Mutating a nanobody against an Oceanospirillales response regulator

The target is a response regulator from Oceanospirillales, possibly a single domain of it: MATILLVDDDEQFRYTAKQMLQIDNYRVIEASQGKEAIKALESHHDIELVITDICMPEMDGTELIRSLKERYPSLPVLAISGGQRTLNSRFTLGSARMAGAEQTLTKPISLAKFREAVRESLARSALR

The starting nanobody, numbered sequentially along its chain: EVQLVESGGGLVQAGGSLRLSCVASGITLEEQVLAWYRQPPGNERDWVATIILEHTNYADSVKGRFTVSRDNAKNTLYLQMNSLEPEDTATYYCWDFFQNIWGQGTLVTVSS

Structure prediction before any mutation:
Amino acid sequence: MATILLVDDDEQFRYTAKQMLQIDNYRVIEASQGKEAIKALESHHDIELVITDICMPEMDGTELIRSLKERYPSLPVLAISGGQRTLNSRFTLGSARMAGAEQTLTKPISLAKFREAVRESLARSALR
Amino acid sequence: EVQLVESGGGLVQAGGSLRLSCVASGITLEEQVLAWYRQPPGNERDWVATIILEHTNYADSVKGRFTVSRDNAKNTLYLQMNSLEPEDTATYYCWDFFQNIWGQGTLVTVSS
């Protein structure tokens, strides 16, 4: 059973994402901001994937991705443009890739695409 | 363009029932993650129910009284509301998680 850290400042989005991951029998640890995410990683050494929203008010998700790759270079990060309207969403997802995100999800997104991205990211973690 | 349109709201007496509909266009609801939220007058939007494939989950305040369902042939999400209470008075919204789009809402008023 894989353990996933889910980072999103939008409580409604985070709750729904957790429900989806639990249907696939993942253990989910939640964080509402980058500081909480770092604390969770320090406390839970079994985290195998970080899923993060890149549009967070306290710590831009791009900065979080850079910090994670500096401290945990082999931990995969799946970046999504959270449920917020983004005028420059392609540039925001591009920034996530430049910061080190292994995968990004581009709308339109379906449950099948999301589940596949999670599986692929976890497979990359297992090969490391 | 992706749109969600709620309907079926109205005035109902306590103890009554209503069925809300949310019709989608521009996407197929079959493999989407869908939810109902409600916003009581002067309050924040509260989660009501979520449907993911065949799995459903409900807020404690509506469990046993409300049922969420989906009709893929009609591309429509439903919320069946039974045993309505005045505290259920709110504007009800459907939400597509992945697209992060909301409908415009349908008002439900439950009178004493």

Nothing here was measured in a lab: the structures and the effect of each mutation are all computer predictions.

Step 1 combines I52P, F98L and N100G, and predicted affinity is lower. In the starting design, our first template, Ile52 in CDR2 rests on the target's helical Gln19, Met20 and Ile23, while Phe98 in CDR3 lies against its Met20, Ile109, Ser110, Leu111 and Phe114. Asn100 only grazes the surface. The mutant cannot be placed reliably, so lost hydrophobic packing is only a guess at the cause.

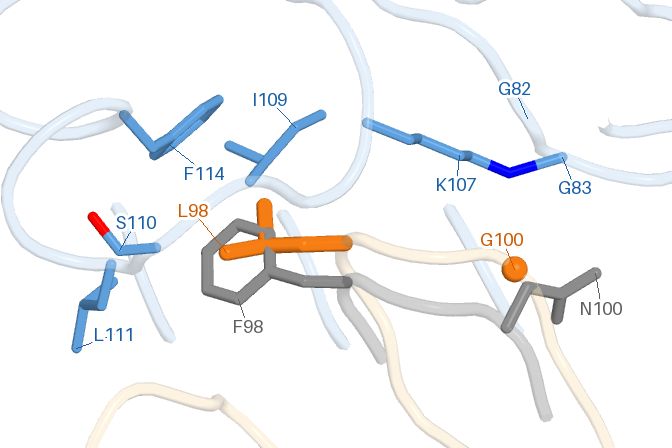
F98L and N100G near the target's Lys107, Ile109, Leu111 and Phe114, with old side chains in gray, new ones in orange and target residues in blue. These views use one predicted model apiece and draw its polar contacts as dashes; the text follows the consensus of the predictions, so the two can differ.

Step 2 tries I52M, N57D and F97W, which are predicted to diminish binding sharply. The binder's Phe97, in CDR3, covers Phe13, Thr16, Ala17 and Met20 on the target helix, and Asn57 brushes the target's Gln19. Tryptophan may be too bulky here, but with no trustworthy pose and other mutations present, that remains speculation.

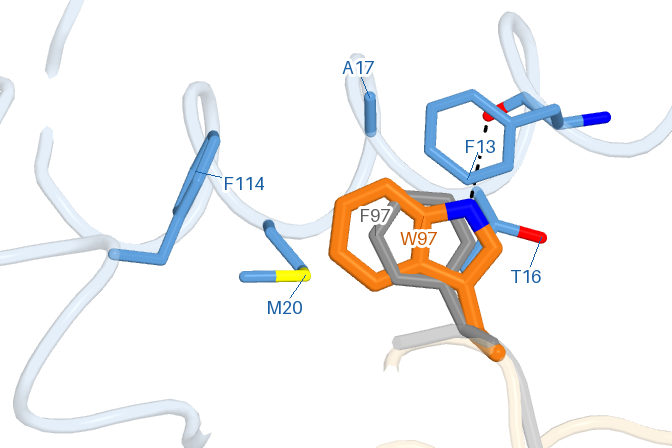
F97W beside the target's Phe13, Thr16, Ala17 and Met20.

With Q32R, I52V and F97Y in step 3, the modelled interaction gets much weaker. Gln32 in CDR1 sits at the edge of the target's Ile109 and Ser110. The mutations add a charge there, shorten residue 52 and bring a hydroxyl to a largely nonpolar patch. Again, no dependable pose shows which matters.

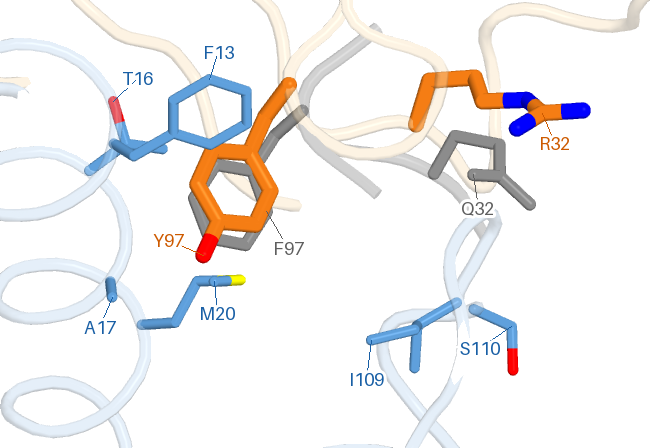
F97Y and Q32R with the target's Phe13, Thr16, Met20, Ile109 and Ser110.

Step 4 brings L53E, N57L and F98I, and is predicted to improve binding. In CDR2, Glu53 keeps leucine's contact with the target's Leu111 and adds a salt bridge to its Arg115, while Leu57 settles against its Gln19. Ile98 retains only Ile109 among phenylalanine's partners, and the binder's Gln99 loses its hydrogen bonds to the target's Lys107 and Ile109. The CDR2 gains plausibly outweigh those losses, though no mutation can be credited alone. This becomes the template.

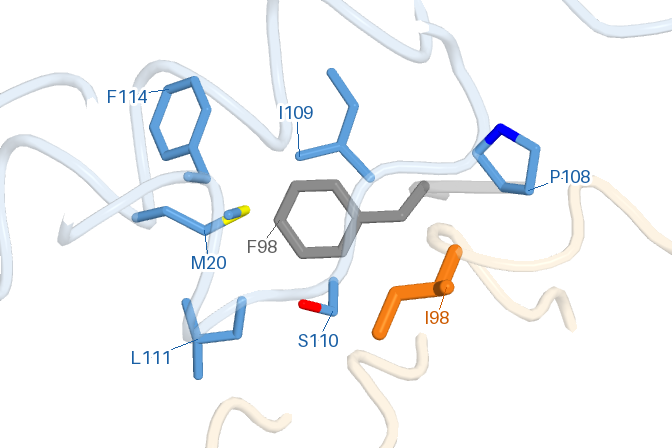
F98I next to the target's Met20, Ile109, Leu111 and Phe114.

Step 5 makes the single mutation Q32M, and predicted affinity is higher. Neither glutamine nor methionine keeps steady contact with the target in this template, so the contacts do not explain the gain. Met32 is carried forward.

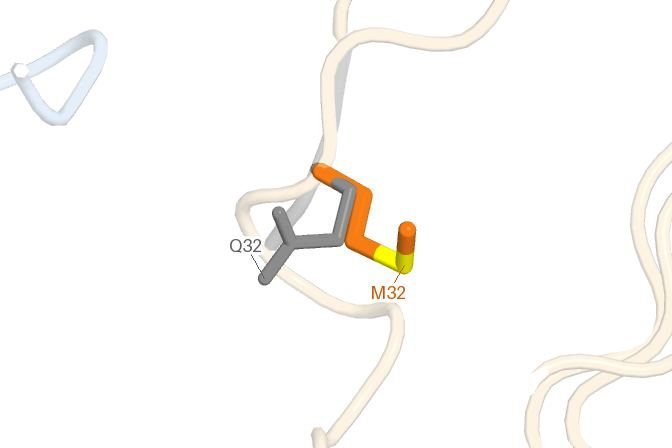
Q32M, with no target residue close enough to be drawn.

In step 6, I52L, L57K and N100H are predicted to be very damaging. The template's Ile52 nestles among the target's Gln19, Met20, Ile23 and Leu111, and Leu57 leans on Gln19, while Asn100 hardly reaches the target's Asp10. Leucine branches differently from isoleucine and lysine adds a charge, but the mutant's placement is too uncertain to blame either.

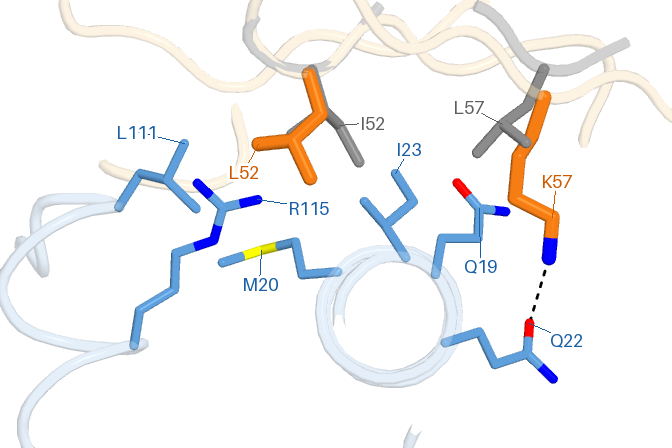
I52L and L57K near the target's Gln19, Met20, Ile23 and Leu111.

Step 7 tests F97P alone, which is predicted to impair binding severely. No reliable pose emerges. Proline removes the aromatic ring covering the target's Phe13, Thr16, Ala17 and Met20 and also constrains the CDR3 backbone, and this template may be unable to absorb either change.

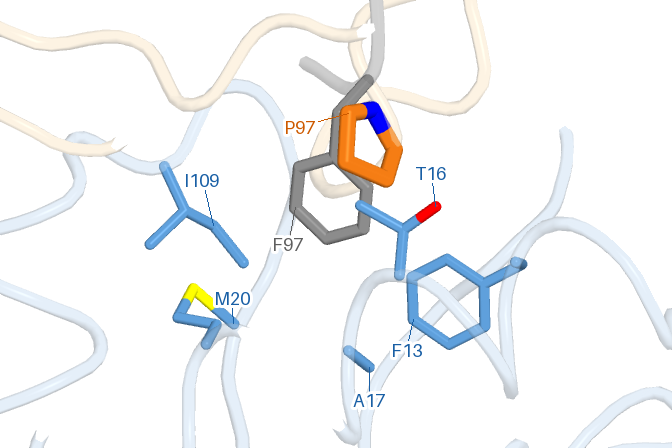
F97P facing the target's Phe13, Thr16, Ala17 and Met20.

Step 8 joins T28I, F97P and Q99N, and predicted affinity is far lower. Thr28 in CDR1 has no lasting target contact, and Gln99 just skims the target's Pro108. The complex is again unresolved, so the added mutations do not make up for the proline.

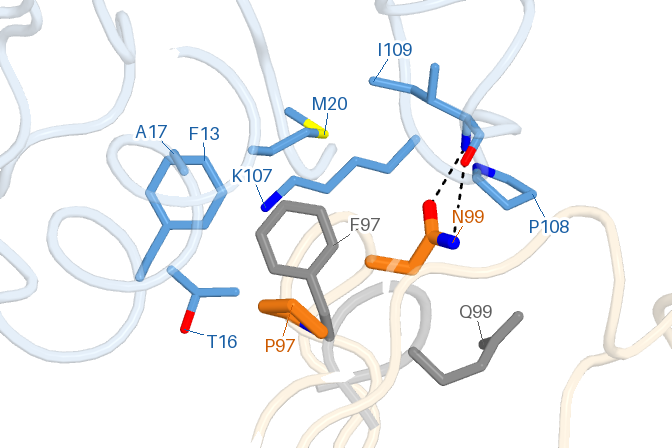
F97P and Q99N with the target's Phe13, Thr16, Lys107, Pro108 and Ile109.

For step 9, the mutations are V33N, F97L and Q99N, and the modelled interaction gets far weaker. Val33 in CDR1 lightly touches the target's Thr16 and Leu111, and asparagine makes that spot polar. Leucine keeps position 97 hydrophobic but gives up the flat ring. Without a credible pose, these effects cannot be separated.

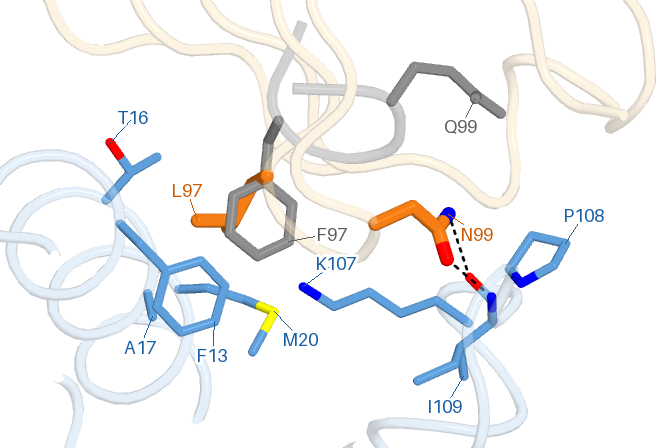
F97L and Q99N near the target's Phe13, Met20, Pro108 and Ile109.

Step 10 isolates Q99N, which is predicted to diminish binding. Where glutamine only skimmed the target's Pro108, asparagine lies against its Lys107, hydrogen-bonds to that residue through backbone and also bonds to the backbone of Ile109. The binder's Trp95 gains contact with the target's Phe13 too. These contacts do not account for the decline, a reminder that extra hydrogen bonds need not raise predicted affinity. The template keeps Gln99.

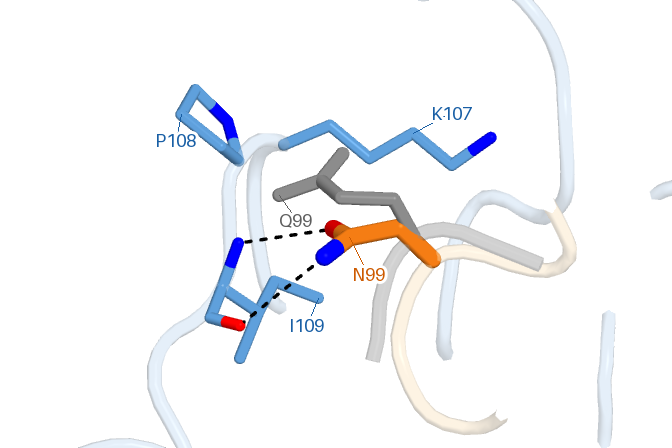
Q99N beside the target's Lys107, Pro108 and Ile109, with the old binder laid onto the new pose.

E31T, W95T and Q99I make up step 11, and are predicted to be strongly damaging. Trp95 in CDR3 rests on the target's Gln12 and Thr16, and threonine loses that contact. Thr31 merely brushes the target's Leu111, Ile99 meets its Pro108, and Val33 picks up its Met20 and Leu111. With the rest of CDR3 as it stands, these gains may not repay the missing tryptophan.

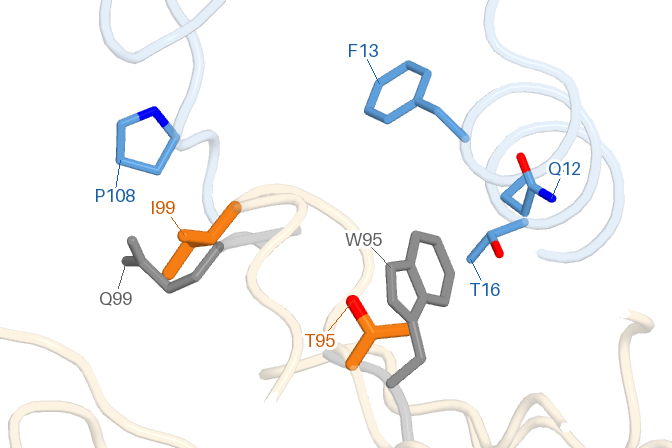
W95T and Q99I with the target's Gln12, Phe13, Thr16 and Pro108.

Step 12 combines W95S, F97P and Q99N, which together are predicted to boost binding. Ser95 has no steady target contact, but Pro97 now sits on the target's Gln12 and Thr16, where Trp95 used to be. Ile98 covers Phe13, Thr16, Ala17 and Met20, the old Phe97 patch, along with Ile109, and makes a backbone hydrogen bond to Lys107. Asn99 rests on the target's Pro108 and bonds to the Ile109 backbone.

CDR1 also engages: Glu31 forms a backbone-to-backbone hydrogen bond with the target's Leu111, Met32 meets its Ser110, and Val33 meets its Thr16. Since F97P and Q99N each lowered predicted affinity alone, a reasonable inference is that shrinking residue 95 lets the proline-containing loop settle differently. All three enter the template.

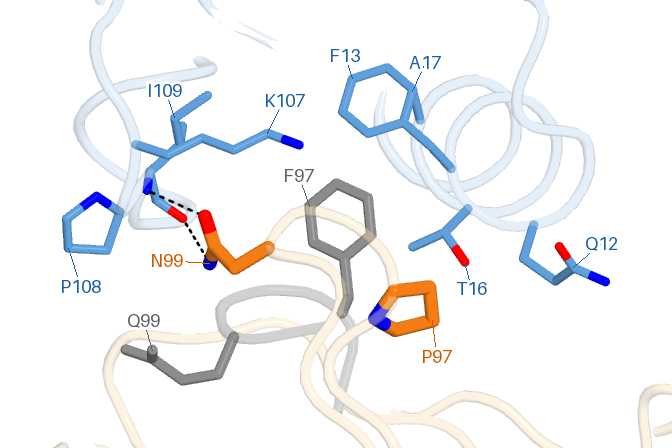
F97P and Q99N near the target's Gln12, Thr16, Lys107, Pro108 and Ile109.

Step 13 applies P97V, I98F and N99T, and predicted affinity is much lower. Val97 touches the target's Phe13 and Thr16 but leaves Gln12. Phe98 reaches the target's Phe114 yet loses Thr16 and the bond to Lys107, and Thr99 gives up the bond to Ile109. The binder's Glu31 and Met32 also let go of Leu111 and Ser110, suggesting that the altered CDR3 unsettles its neighbor.

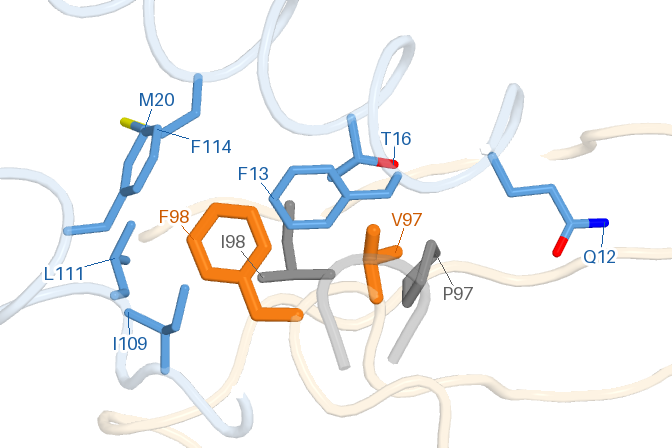
I98F and P97V with the target's Gln12, Phe13, Thr16, Met20 and Phe114.

In step 14, E53L, L57E and I98F are predicted to impair binding greatly. Leu53 still touches the target's Leu111 but cannot pair with Arg115, and Glu57 trades packing on the target's Gln19 for a hydrogen bond. Phe98 keeps isoleucine's contacts and adds Phe114, while the binder's Val33 and Ile52 lose Leu111 and its Trp47 loses Gln19. The missing salt bridge is one suspect, and a larger ring nudging the binder away is another.

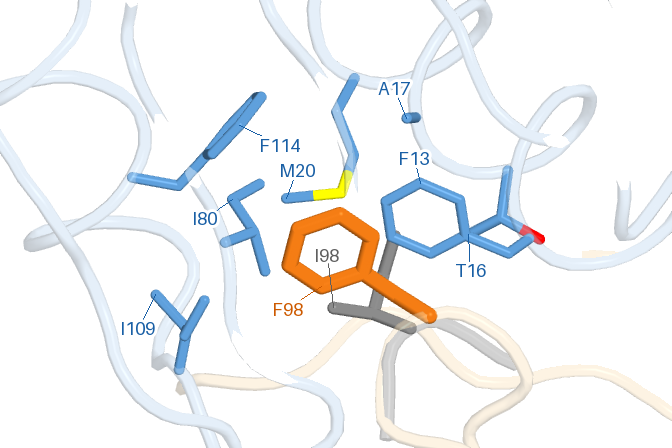
I98F among the target's Phe13, Ala17, Met20, Ile109 and Phe114.

Step 15 introduces E53Q, L57T and P97Y, and the modelled interaction gets considerably weaker. Gln53 has nearly the shape of glutamate and stays on the target's Leu111, but without the charge, the salt bridge is gone. Thr57 hydrogen-bonds to the target's Gln19 as the binder's Thr50 stops doing so. Tyr97 leaves Thr16 for Asp10, Gln12 and Phe13, bonding to Asp10. The new polar contacts apparently fail to replace what is lost.

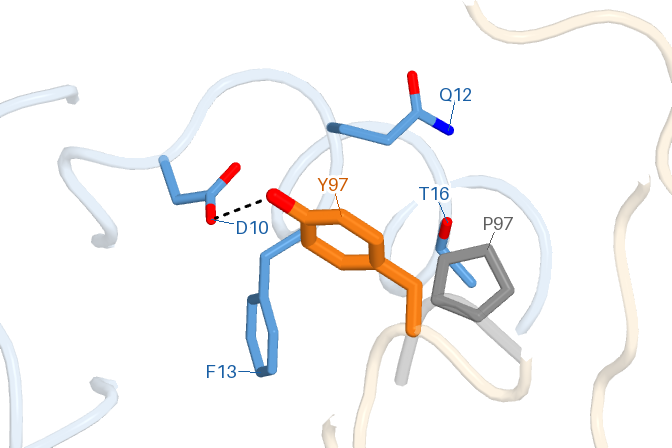
P97Y beside the target's Asp10, Gln12, Phe13 and Thr16.

P97A is the only mutation in step 16, and it is predicted to diminish binding steeply. Alanine keeps the target's Gln12 but loses Thr16, and the binder's Met32 slips off Ser110. So large an effect from so small a change suggests that proline supplies both a close fit and a loop shape that this template relies on.

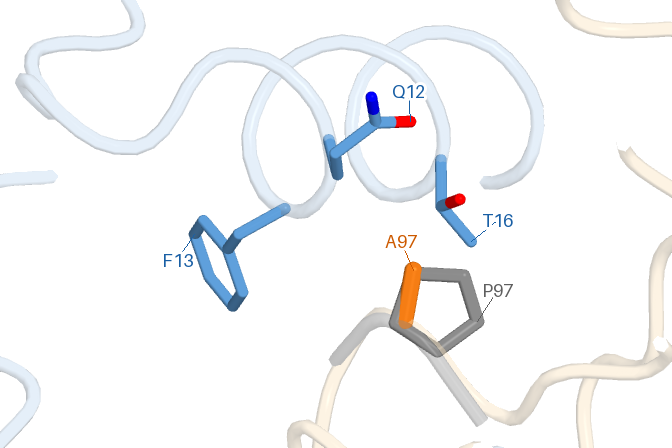
P97A against the target's Gln12, Phe13 and Thr16.

Step 17 changes CDR2 with T50I, I52S and L57M, and predicted affinity is far lower. Ile50 cannot make threonine's hydrogen bond to the target's Gln19 and touches Tyr15 instead. Ser52 only grazes Met20 and Leu111, where isoleucine filled the space, while Met57 stays on Gln19. The unchanged Glu53 loses both Leu111 and Arg115, so the loop's contacts seem to depend on each other.

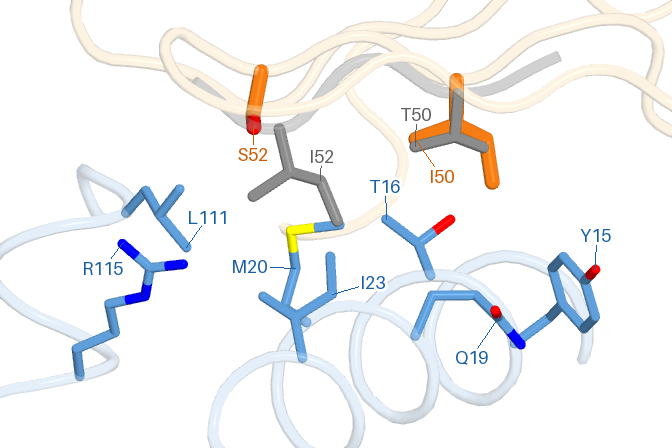
I52S and T50I near the target's Tyr15, Gln19, Met20, Ile23 and Leu111.

With E53M, L57M and P97L, step 18 is predicted to be highly damaging. Met53 spreads across the target's Ile23, Leu111 and Arg115 but forms no salt bridge. Met57 keeps Gln19, while Leu97 holds Thr16 and loses Gln12. Because the proline goes too, the drop cannot be assigned to the lost charge alone.

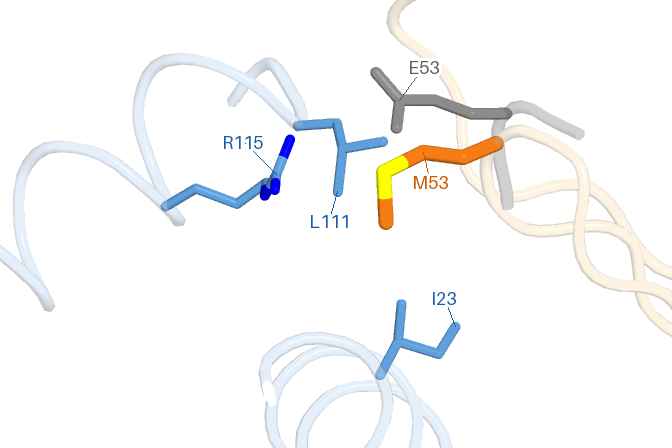
E53M with the target's Ile23, Leu111 and Arg115.

Step 19 makes V33I, I52V and H55G, which are predicted to impair binding markedly. Ile33 swaps the target's Thr16 for Ser110, Val52 retains only Ile23, and Gly55 loses histidine's contact with Ile23. The binder's Glu44 and Glu54 end up near the target's Glu11 and Asp24, respectively, and the Glu31 backbone bond disappears. Thinner packing and like-charge repulsion could both contribute.

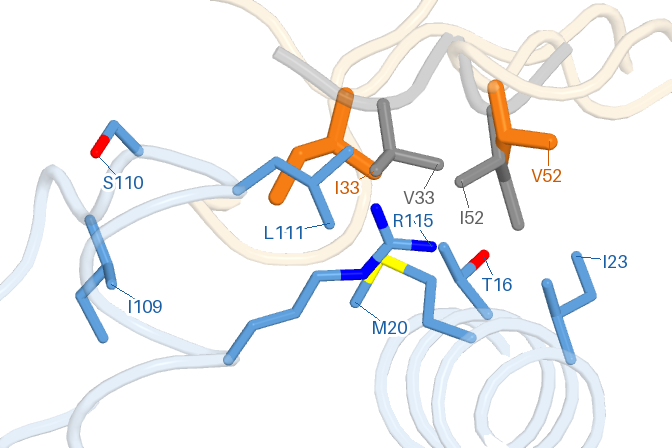
V33I and I52V near the target's Thr16, Met20, Ile23 and Leu111.

The best design is the template from step 12, carrying Q32M, L53E, N57L, W95S, F97P, F98I and Q99N. Its interface is confidently modelled, and its predicted affinity is far higher than at the start.

Final sequence: EVQLVESGGGLVQAGGSLRLSCVASGITLEEMVLAWYRQPPGNERDWVATIIEEHTLYADSVKGRFTVSRDNAKNTLYLQMNSLEPEDTATYYCSDPINNIWGQGTLVTVSS

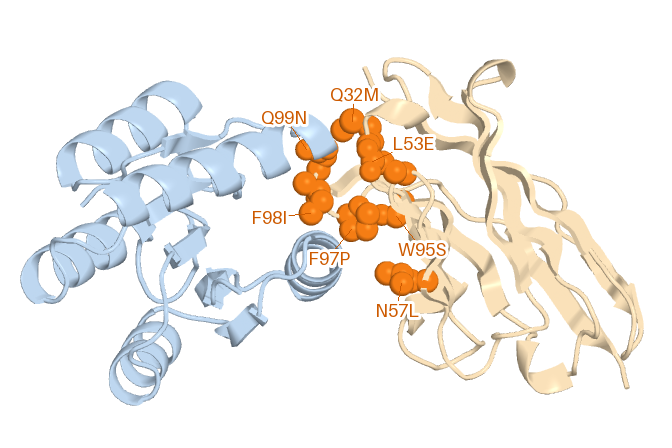
The whole final complex, with the target in pale blue, the binder in pale orange and the side chains that differ from the start as orange spheres.

The predictions favor a binder that covers the target's helical face from Gln12 to Ile23 and follows the stretch from Lys107 to Leu111. In CDR3, that means proline at 97 against the target's Gln12 and Thr16, isoleucine at 98 on the nonpolar patch around Phe13 and Met20, and asparagine at 99 bonding to the Ile109 backbone. Pro97 and Asn99 are favored only as a package with the small Ser95.

Elsewhere, the favored binder has Val33 and Ile52 against the target's Met20 and Leu111, a hydrogen-bonding Thr50 and a hydrophobic Leu57 at Gln19, His55 on Ile23, and a negative charge at 53 facing Arg115. Most of these were tested only in combination. Met32 helps on its own, and Glu31 contributes through its backbone. The framework's Tyr37, Trp47 and Trp102 complete the cover over the target's Gln12, Tyr15 and Gln19.

The predictions argue against replacing Pro97 once the loop is arranged around it, and more tentatively against changing Ile52, removing the charge at 53, restoring phenylalanine at 98 or bringing acidic residues near the target's Glu11 and Asp24. They give little reason to chase an extra hydrogen bond at the expense of the surrounding fit.